# Minibinder contacts with a gammaproteobacterial transcriptional repressor

The surface covered on this transcriptional repressor from Gammaproteobacteria was a patch of strands and neighbouring loops, where hydrophobic side chains lay among arginines and exposed backbone groups. An 85-residue minibinder met it with its second and third helices.

Target sequence: MTAIEKLTQPSQLSCDRFVREAERRRITAISRSQAWKLEKEGRFPPRIKLGSRSVVWRLSDLTQWLDKQAGQHSEDA

Starting binder sequence: NHNSPAEDAAAERTPEGRDKAIVIRMIGRQIRMIRESGMQRMPENRAQLRSNIEILKEIRDNAKSGRQRRQAIRLIRQARALLAQ

A model of the two together, with the target as the first chain:
């Protein structure tokens, strides 16, 4: 690995983080019920459960989902 | 809580226990990077530390593994110490 590649390699997890429901909704622009429907269909990142009512998503999973939507077709309501 | 090491290990093998382990590891790495960089006063890093504390509190309050609960408490203290600087 060259020195330039080392300098440009992202620090692991420095830009990634976990987001809760309110921020997930702001990032993806879909409702909670739409997110759960898509998740059941395998079309949305799975929740990470911290407790019975506490869930988070990994930011990188959400941004990958957004990139996939932009590459196919975006349908904001 | 008076969990044996075997009870902790069993709880940690459940899907929820494995999810908590991933979150603890990633947050621990983020806190260490902020501390080692000395950039704990940057607004973005302070916001990240506050968000991490809230997530760690959920783990502390919901972990069935005493080990994971203690890990979460330790990381909360570390994040708060950085925010105090």
């Amino acid at each position: 690995m060259t020195a330039i590649e080392k300098l440009t390699q992202p620090s692991q997890l420095s830009c990634d983080r976990f987001v809760r429901e309110a921020e997930r909704r702001r990032i993806t622009a879909i409702s909670r019920s739409q997110a759960w429907k898509l998740e059941k269909e395998g079309r949305f990142p799975p929740r990470i459960k911290l407790g019975s009512r506490s869930v988070v998503w990994r930011l990188s999973d959400l941004t990958q989902w957004l990139d996939k939507q932009a590459g196919q077709h975006s349908e904001d309501a | 809580n008076h969990n044996s090491p075997a009870e902790d290990a069993a709880a940690e093998r459940t899907p929820e226990g494995r999810d908590k382990a991933i979150v603890i590891r990633m947050i621990g790495r983020q806190i260490r990077m902020i501390r080692e960089s000395g950039m704990q006063r940057m607004p973005e890093n302070r916001a990240q530390l506050r968000s991490n504390i809230e997530i760690l509190k959920e783990i502390r309050d919901n972990a069935k593994s005493g080990r994971q609960r203690r890990q979460a408490i330790r990381l909360i203290r570390q994040a708060r110490a950085l925010l105090a600087q």

All structures and outcomes here were inferred from computational predictions, and none was measured.

On helix 2 of the starting binder, Asp19 and Lys20 lay against the target's Ile48 and Leu50 and hydrogen-bonded to the backbone of that strand. Binder Val23, Met26 and Ile27 gathered around target Phe18, joined by Ile55 from helix 3. Further along helix 3, Glu58 and Ile59 met target Leu50. Each trial was made from the best design so far, and its swaps were carried forward only if they improved on it.

## The strand edge and the flanks of helices 2 and 3

In trial 1, Asp19Ile with Glu54Leu seemed to diminish predicted affinity. Binder Asp19 had rested on target Ile48 and hydrogen-bonded to the backbone of target Lys49, while binder Glu54 had only grazed target Arg20. The variant could not be placed on the target with confidence, so its contacts were unknown. An isoleucine side chain cannot form hydrogen bonds, but neither swap was tested alone, and the cause remained open.

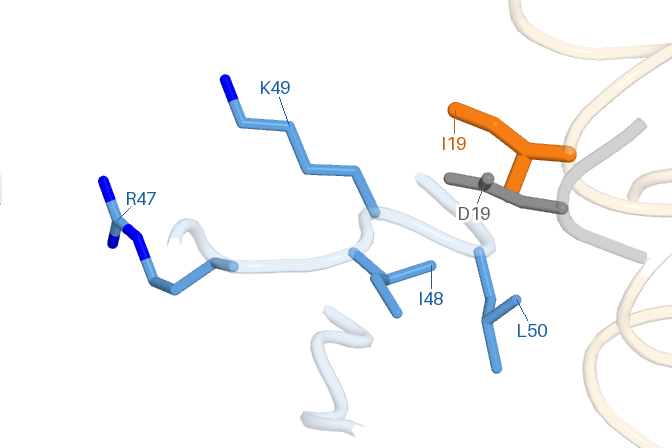
Asp19Ile is shown with the old side chain in gray, the new one in orange, and target Arg47, Ile48, Lys49 and Leu50 in blue. Dashes in these pictures mark polar contacts in a single prediction; only those that persist from model to model count as bonds in the text.

Trial 2 paired Arg29Lys with Glu54Met. Relative to the best design so far, predicted affinity was neither raised nor lowered. Binder position 29, on helix 2, had no lasting contact with either side chain. On helix 3, Met54 settled against target Arg20, and elsewhere binder Met33 reached target Cys15. Methionine can lie along the hydrocarbon stem of an arginine, but the added packing brought no evident benefit.

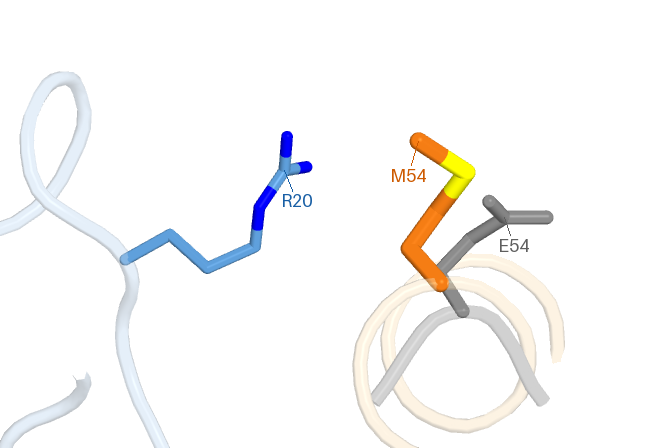
Glu54Met is shown beside target Arg20.

By the model's reckoning, the Arg35Lys variant of trial 3 was as good a binder as the best design so far. Neither side chain at this helix 2 position engaged the target steadily, and the positive charge was preserved, so the interface probably felt little difference.

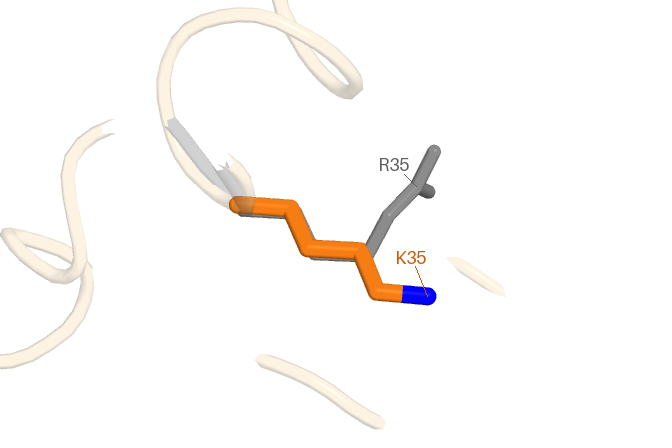
Arg35Lys is shown with the old binder laid onto the new pose and no target residue near enough to draw.

In trial 4, Glu58Ser appeared to leave predicted affinity intact. On helix 3, Glu58 had touched target Leu50 and Ser54 and hydrogen-bonded to the latter. The shorter serine kept that bond and the Leu50 contact. Binder Asp19 and Lys20 lost their hydrogen bonds to the strand backbone, which suggested that this design could manage without them.

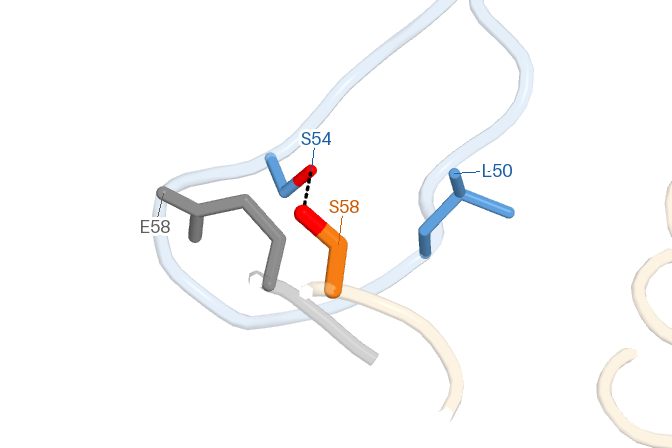
Glu58Ser is shown with target Leu50 and Ser54.

Trial 5 introduced Met33Gln, and computed affinity stayed level with that of the best design so far. Met33, on binder helix 2, had only brushed target Gln12, and the more polar glutamine found no steady partner. There was apparently little to lose at this edge.

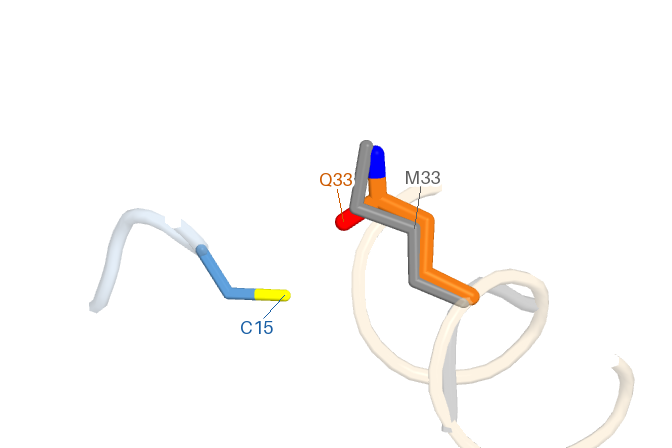
Met33Gln is shown near target Cys15, with the old binder laid onto the new pose.

## Around the target's Phe18 loop and out to the periphery

The model judged the Met26Trp and Asn62Tyr variant of trial 6 a weaker binder than the best design so far. Met26, on helix 2, had stretched across target Asp16, Arg17 and Phe18, while Asn62, on helix 3, had sat against target Gly51. No reliable bound arrangement emerged for the variant. Large, rigid rings may have crowded sites that were already filled, though either swap could have been responsible.

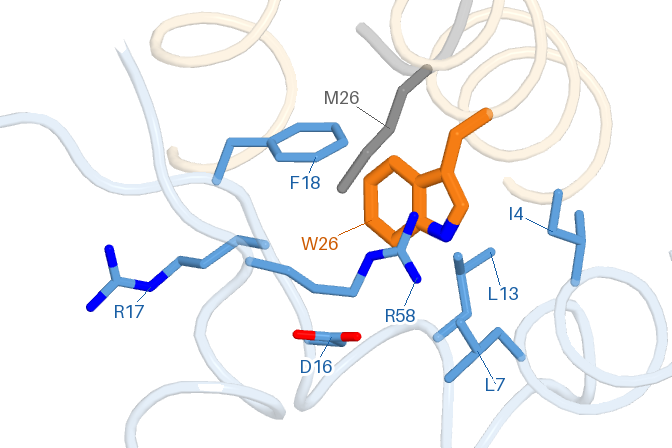
Met26Trp is shown among target residues including Leu13, Asp16, Arg17 and Phe18.

In trial 7, Glu16Asp with Ile73Arg seemed to preserve predicted affinity. Shortening binder residue 16, on helix 2, removed a faint contact with target Lys49, and position 73, on helix 4, stayed out of the interface. Binder Gln30 gained contact with target Arg17, while binder Asp19 again lost its bond to the target's Lys49 backbone without a net cost.

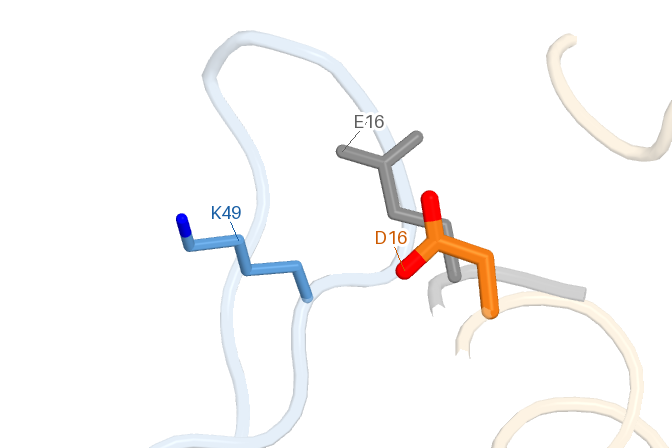
Glu16Asp is shown beside target Lys49.

Trial 8 combined Ser51Tyr and Glu54Tyr. Against the best design so far, predicted affinity was lowered. The original residues, a turn apart on binder helix 3, had lightly touched target Phe18 and Arg20 respectively. The variant had no trustworthy placement from which to read new contacts. Neighbouring tyrosines may have been too bulky for this face, but their separate effects were unknown.

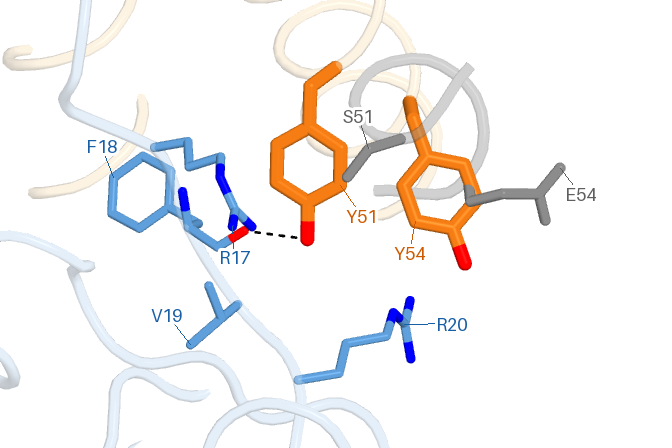
Ser51Tyr and Glu54Tyr are shown with target Arg17, Phe18, Val19 and Arg20.

As modelled, the Ile22Lys variant of trial 9 bound about as well as the best design so far. Ile22, on binder helix 2, had skimmed target Arg58, and the lysine skimmed target Phe18 instead. Exchanging one marginal contact for another plausibly accounted for the level result.

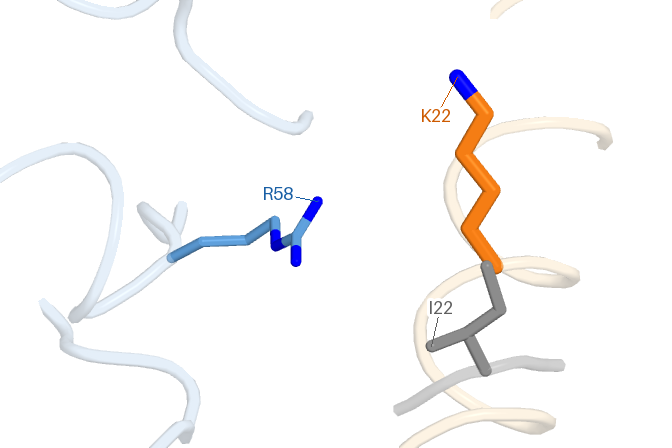
Ile22Lys is shown beside target Arg58.

In trial 10, Glu54Gly seemed to leave computed affinity unchanged. The binder gave up a side chain that had hardly reached target Arg20, and its backbone hydrogen-bonded to that arginine instead. Glycine usually destabilizes a helix, so small effects may have cancelled, but the glutamate looked dispensable.

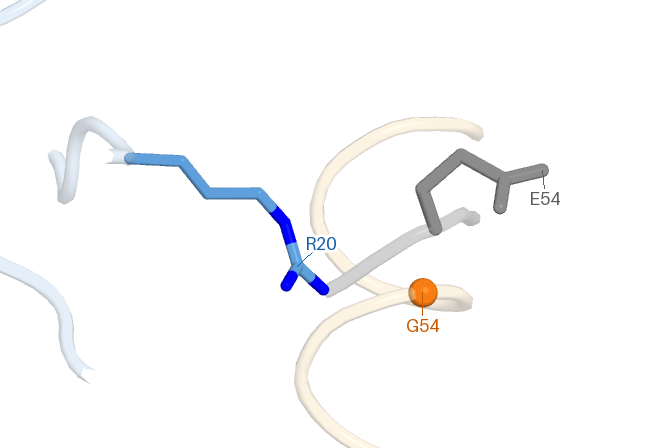
Glu54Gly is shown with target Arg20.

The swap in trial 11 was Ser51Lys. Predicted affinity neither rose nor fell relative to the best design so far. Where the binder's serine had grazed target Phe18, the lysine put a positive charge near target Arg17. At target Leu50, binder Ile55 gained contact and binder Lys20 lost its packing. The like charges carried no visible penalty, perhaps because a flexible lysine can turn toward water.

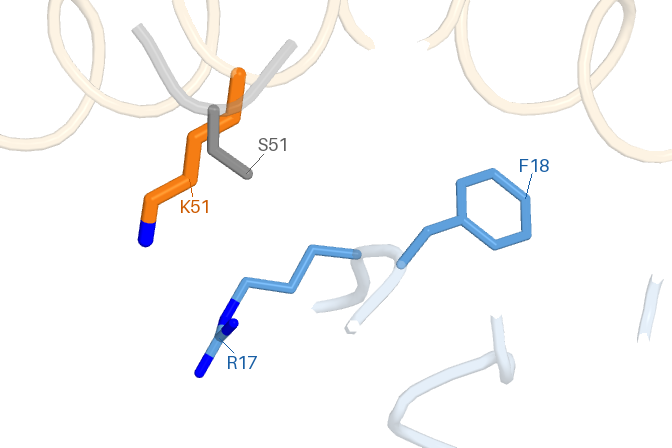
Ser51Lys is shown with target Arg17 and Phe18.

## The strand around the target's Leu50

By the model's reckoning, the Lys20His variant of trial 12 was a far stronger binder than the best design so far, which was still the starting sequence. The swap was carried forward. Like the lysine, His20 on helix 2 lay against target Leu50 and hydrogen-bonded to its backbone. Binder Ile55 also reached Leu50, while binder Gln48 loosened from target Arg17 and binder Glu58 lost its bond to target Ser54. These contacts did not explain so large a gain. One possibility was that a compact ring held the packing and hydrogen bond together more steadily than a flexible chain.

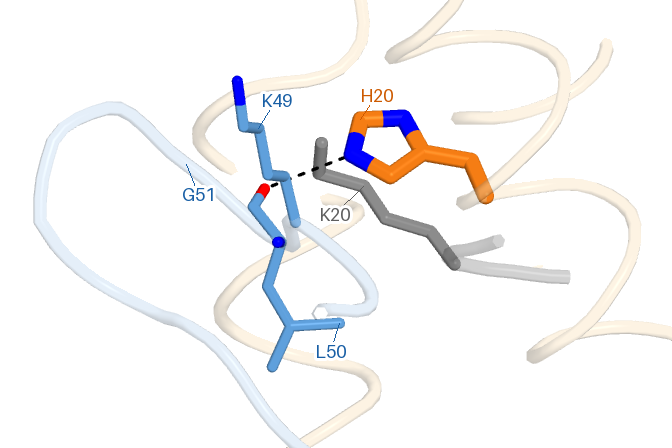
Lys20His is shown with target Lys49, Leu50 and Gly51.

In trial 13, His20Val seemed to diminish predicted affinity greatly, and the histidine stayed. With valine, the binder no longer took up a dependable position on the target. This short, branched side chain has no polar group to offer the backbone of target Leu50. Taken together, lysine, histidine and valine suggested that the site favored both reach and hydrogen bonding.

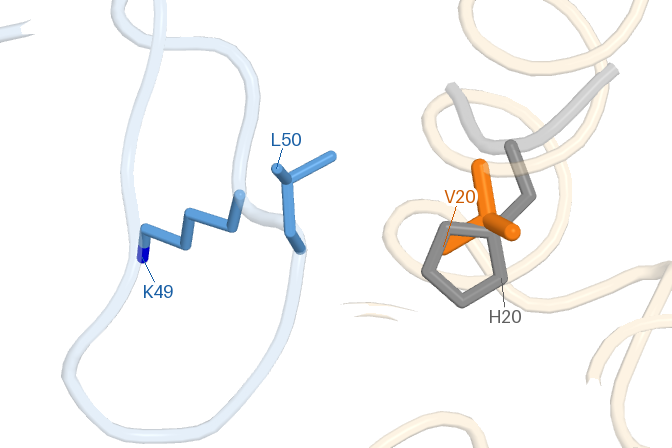
His20Val is shown with target Lys49 and Leu50.

Trial 14 joined Ile55Val with Glu58Arg. Relative to the best design so far, predicted affinity was sharply lowered. On helix 3, Ile55 had pressed against target Phe18 and Leu50, whereas the smaller valine scarcely reached them or target Val56. The binder's new arginine kept the Leu50 contact but brought its charge close to target Arg20. A new bond from binder Glu16 to the target's Gly51 backbone, and contact between binder Asn62 and target Leu50, did not compensate. Looser packing and repulsion were both plausible causes, and the trial could not separate them.

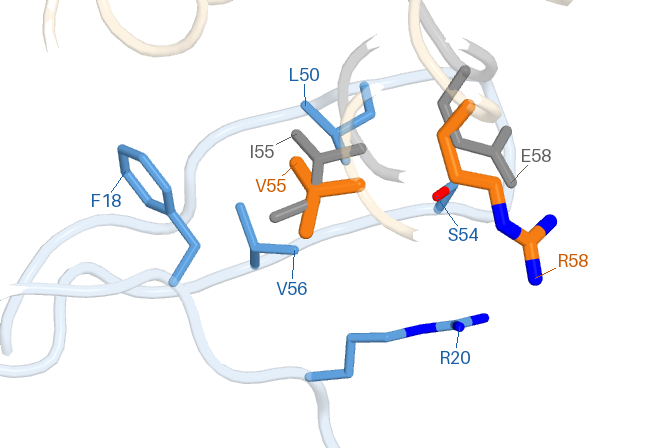
Glu58Arg and Ile55Val are shown with target Phe18, Arg20, Leu50, Ser54 and Val56.

## The target's arginines and the hydrophobic patch beside them

The model rated the Gln48Leu and Glu54Ser variant of trial 15 a stronger binder than the best design so far, and both helix 3 swaps were kept alongside His20. Binder Leu48, like the glutamine before it, made only glancing contact with target Asp16 and Arg17. Binder Ser54 hydrogen-bonded to target Arg20, which the glutamate had merely brushed. Binder Glu58 also formed a salt bridge with that arginine and regained its bond to the target's own Ser54. A small hydroxyl side chain may have let this polar network assemble, although leucine's preference for helices could also have helped.

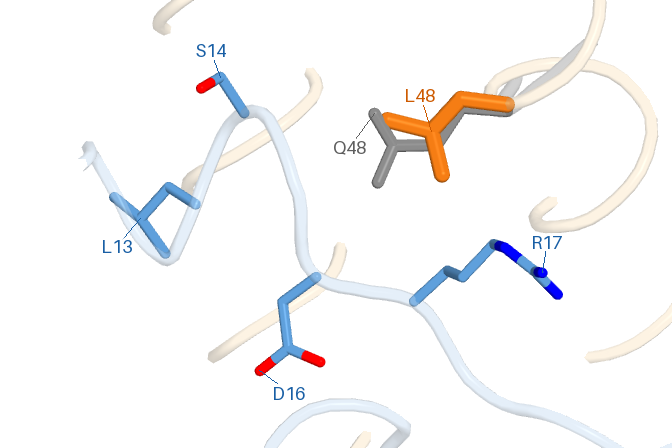
Gln48Leu is shown with target Leu13, Ser14, Asp16 and Arg17.

In trial 16, Asp19Tyr with Ile55Phe appeared to cut predicted affinity severely, and neither was kept. Binder Tyr19 lay against target Ile48 and Lys49 but lacked the aspartate's bond to the backbone. Binder Phe55 extended beyond target Phe18 and Leu50 to Arg20 and Val56, and binder Glu58 gained packing against target Ser54. Wider contact thus did not mean a better fit. Since the Asp19 bond had been lost harmlessly before, crowding by one or both rings was a reasonable, unconfirmed explanation.

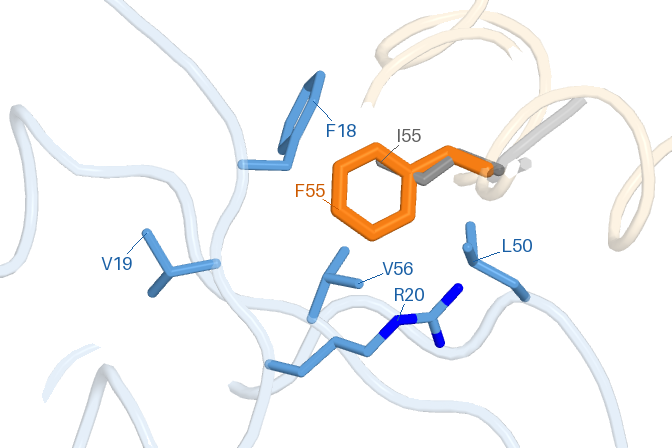
Ile55Phe is shown with target Phe18, Val19, Arg20, Leu50 and Val56.

Trial 17 paired Ile22Gln with Glu58Asp. Predicted affinity was raised above that of the best design so far, and both swaps were kept. On helix 2, Ile22 had only just reached target Ile48, whereas Gln22 rested against it and hydrogen-bonded to target Arg58. On helix 3, Asp58 retained the glutamate's salt bridge to target Arg20, its contact with target Leu50 and its bond to target Ser54, and now packed against that serine too. Binder Ile55 also gained contact with target Val56. An amide can accept a hydrogen bond from arginine, as isoleucine and charged lysine cannot, and the shorter acid may have let helix 3 sit more snugly. The credit belonged to the pair.

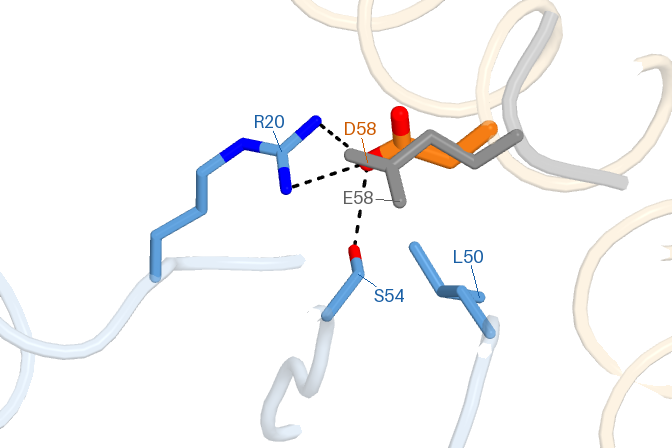
Glu58Asp is shown with target Arg20, Leu50 and Ser54.

## The whole interface

The best design overall came from trial 17 and carried Lys20His, Ile22Gln, Gln48Leu, Glu54Ser and Glu58Asp. It was predicted to bind far better than the starting design, and its interface was modelled with confidence.

Final binder sequence: NHNSPAEDAAAERTPEGRDHAQVIRMIGRQIRMIRESGMQRMPENRALLRSNISILKDIRDNAKSGRQRRQAIRLIRQARALLAQ

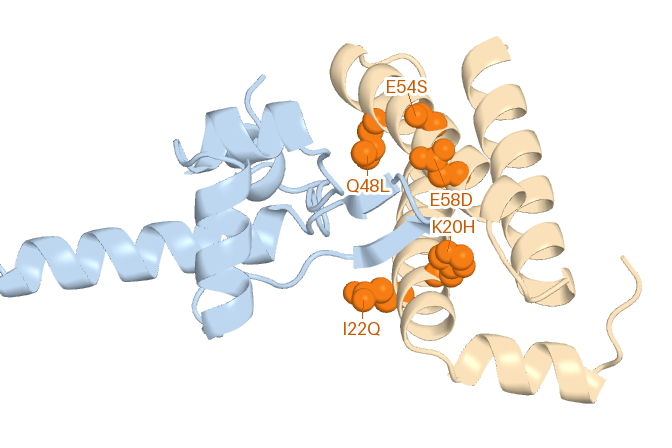
The final complex is shown with the target in pale blue, the binder in pale orange, and the side chains that differ from the start as orange spheres.

The predictions favored a hydrophobic centre of medium-sized side chains. Binder Val23, Met26, Ile27 and Ile55 covered target Phe18, and binder Ile55 and Ile59 covered target Leu50, although positions 23, 27 and 59 were never varied. The clearest single preference was for histidine at binder position 20, where it both touched target Leu50 and bonded to its backbone.

Around that centre, the predictions favored polar partners: binder Asp19 for the target's Lys49 backbone, binder Gln22 for target Arg58, and binder Ser54 and Asp58 for target Arg20. Binder Leu48 lay against target Arg17 in the final model. Support for all of these came from paired swaps. The swaps tried at binder positions 16, 29, 33, 35 and 73 made little difference.

The predictions argued most directly against valine at binder position 20. With less certainty, because the swaps came in pairs, they also argued against shrinking or enlarging binder Ile55, making binder Asp19 hydrophobic, placing a positive charge at binder position 58, and adding bulky aromatic rings at binder positions 26, 51, 54 or 62.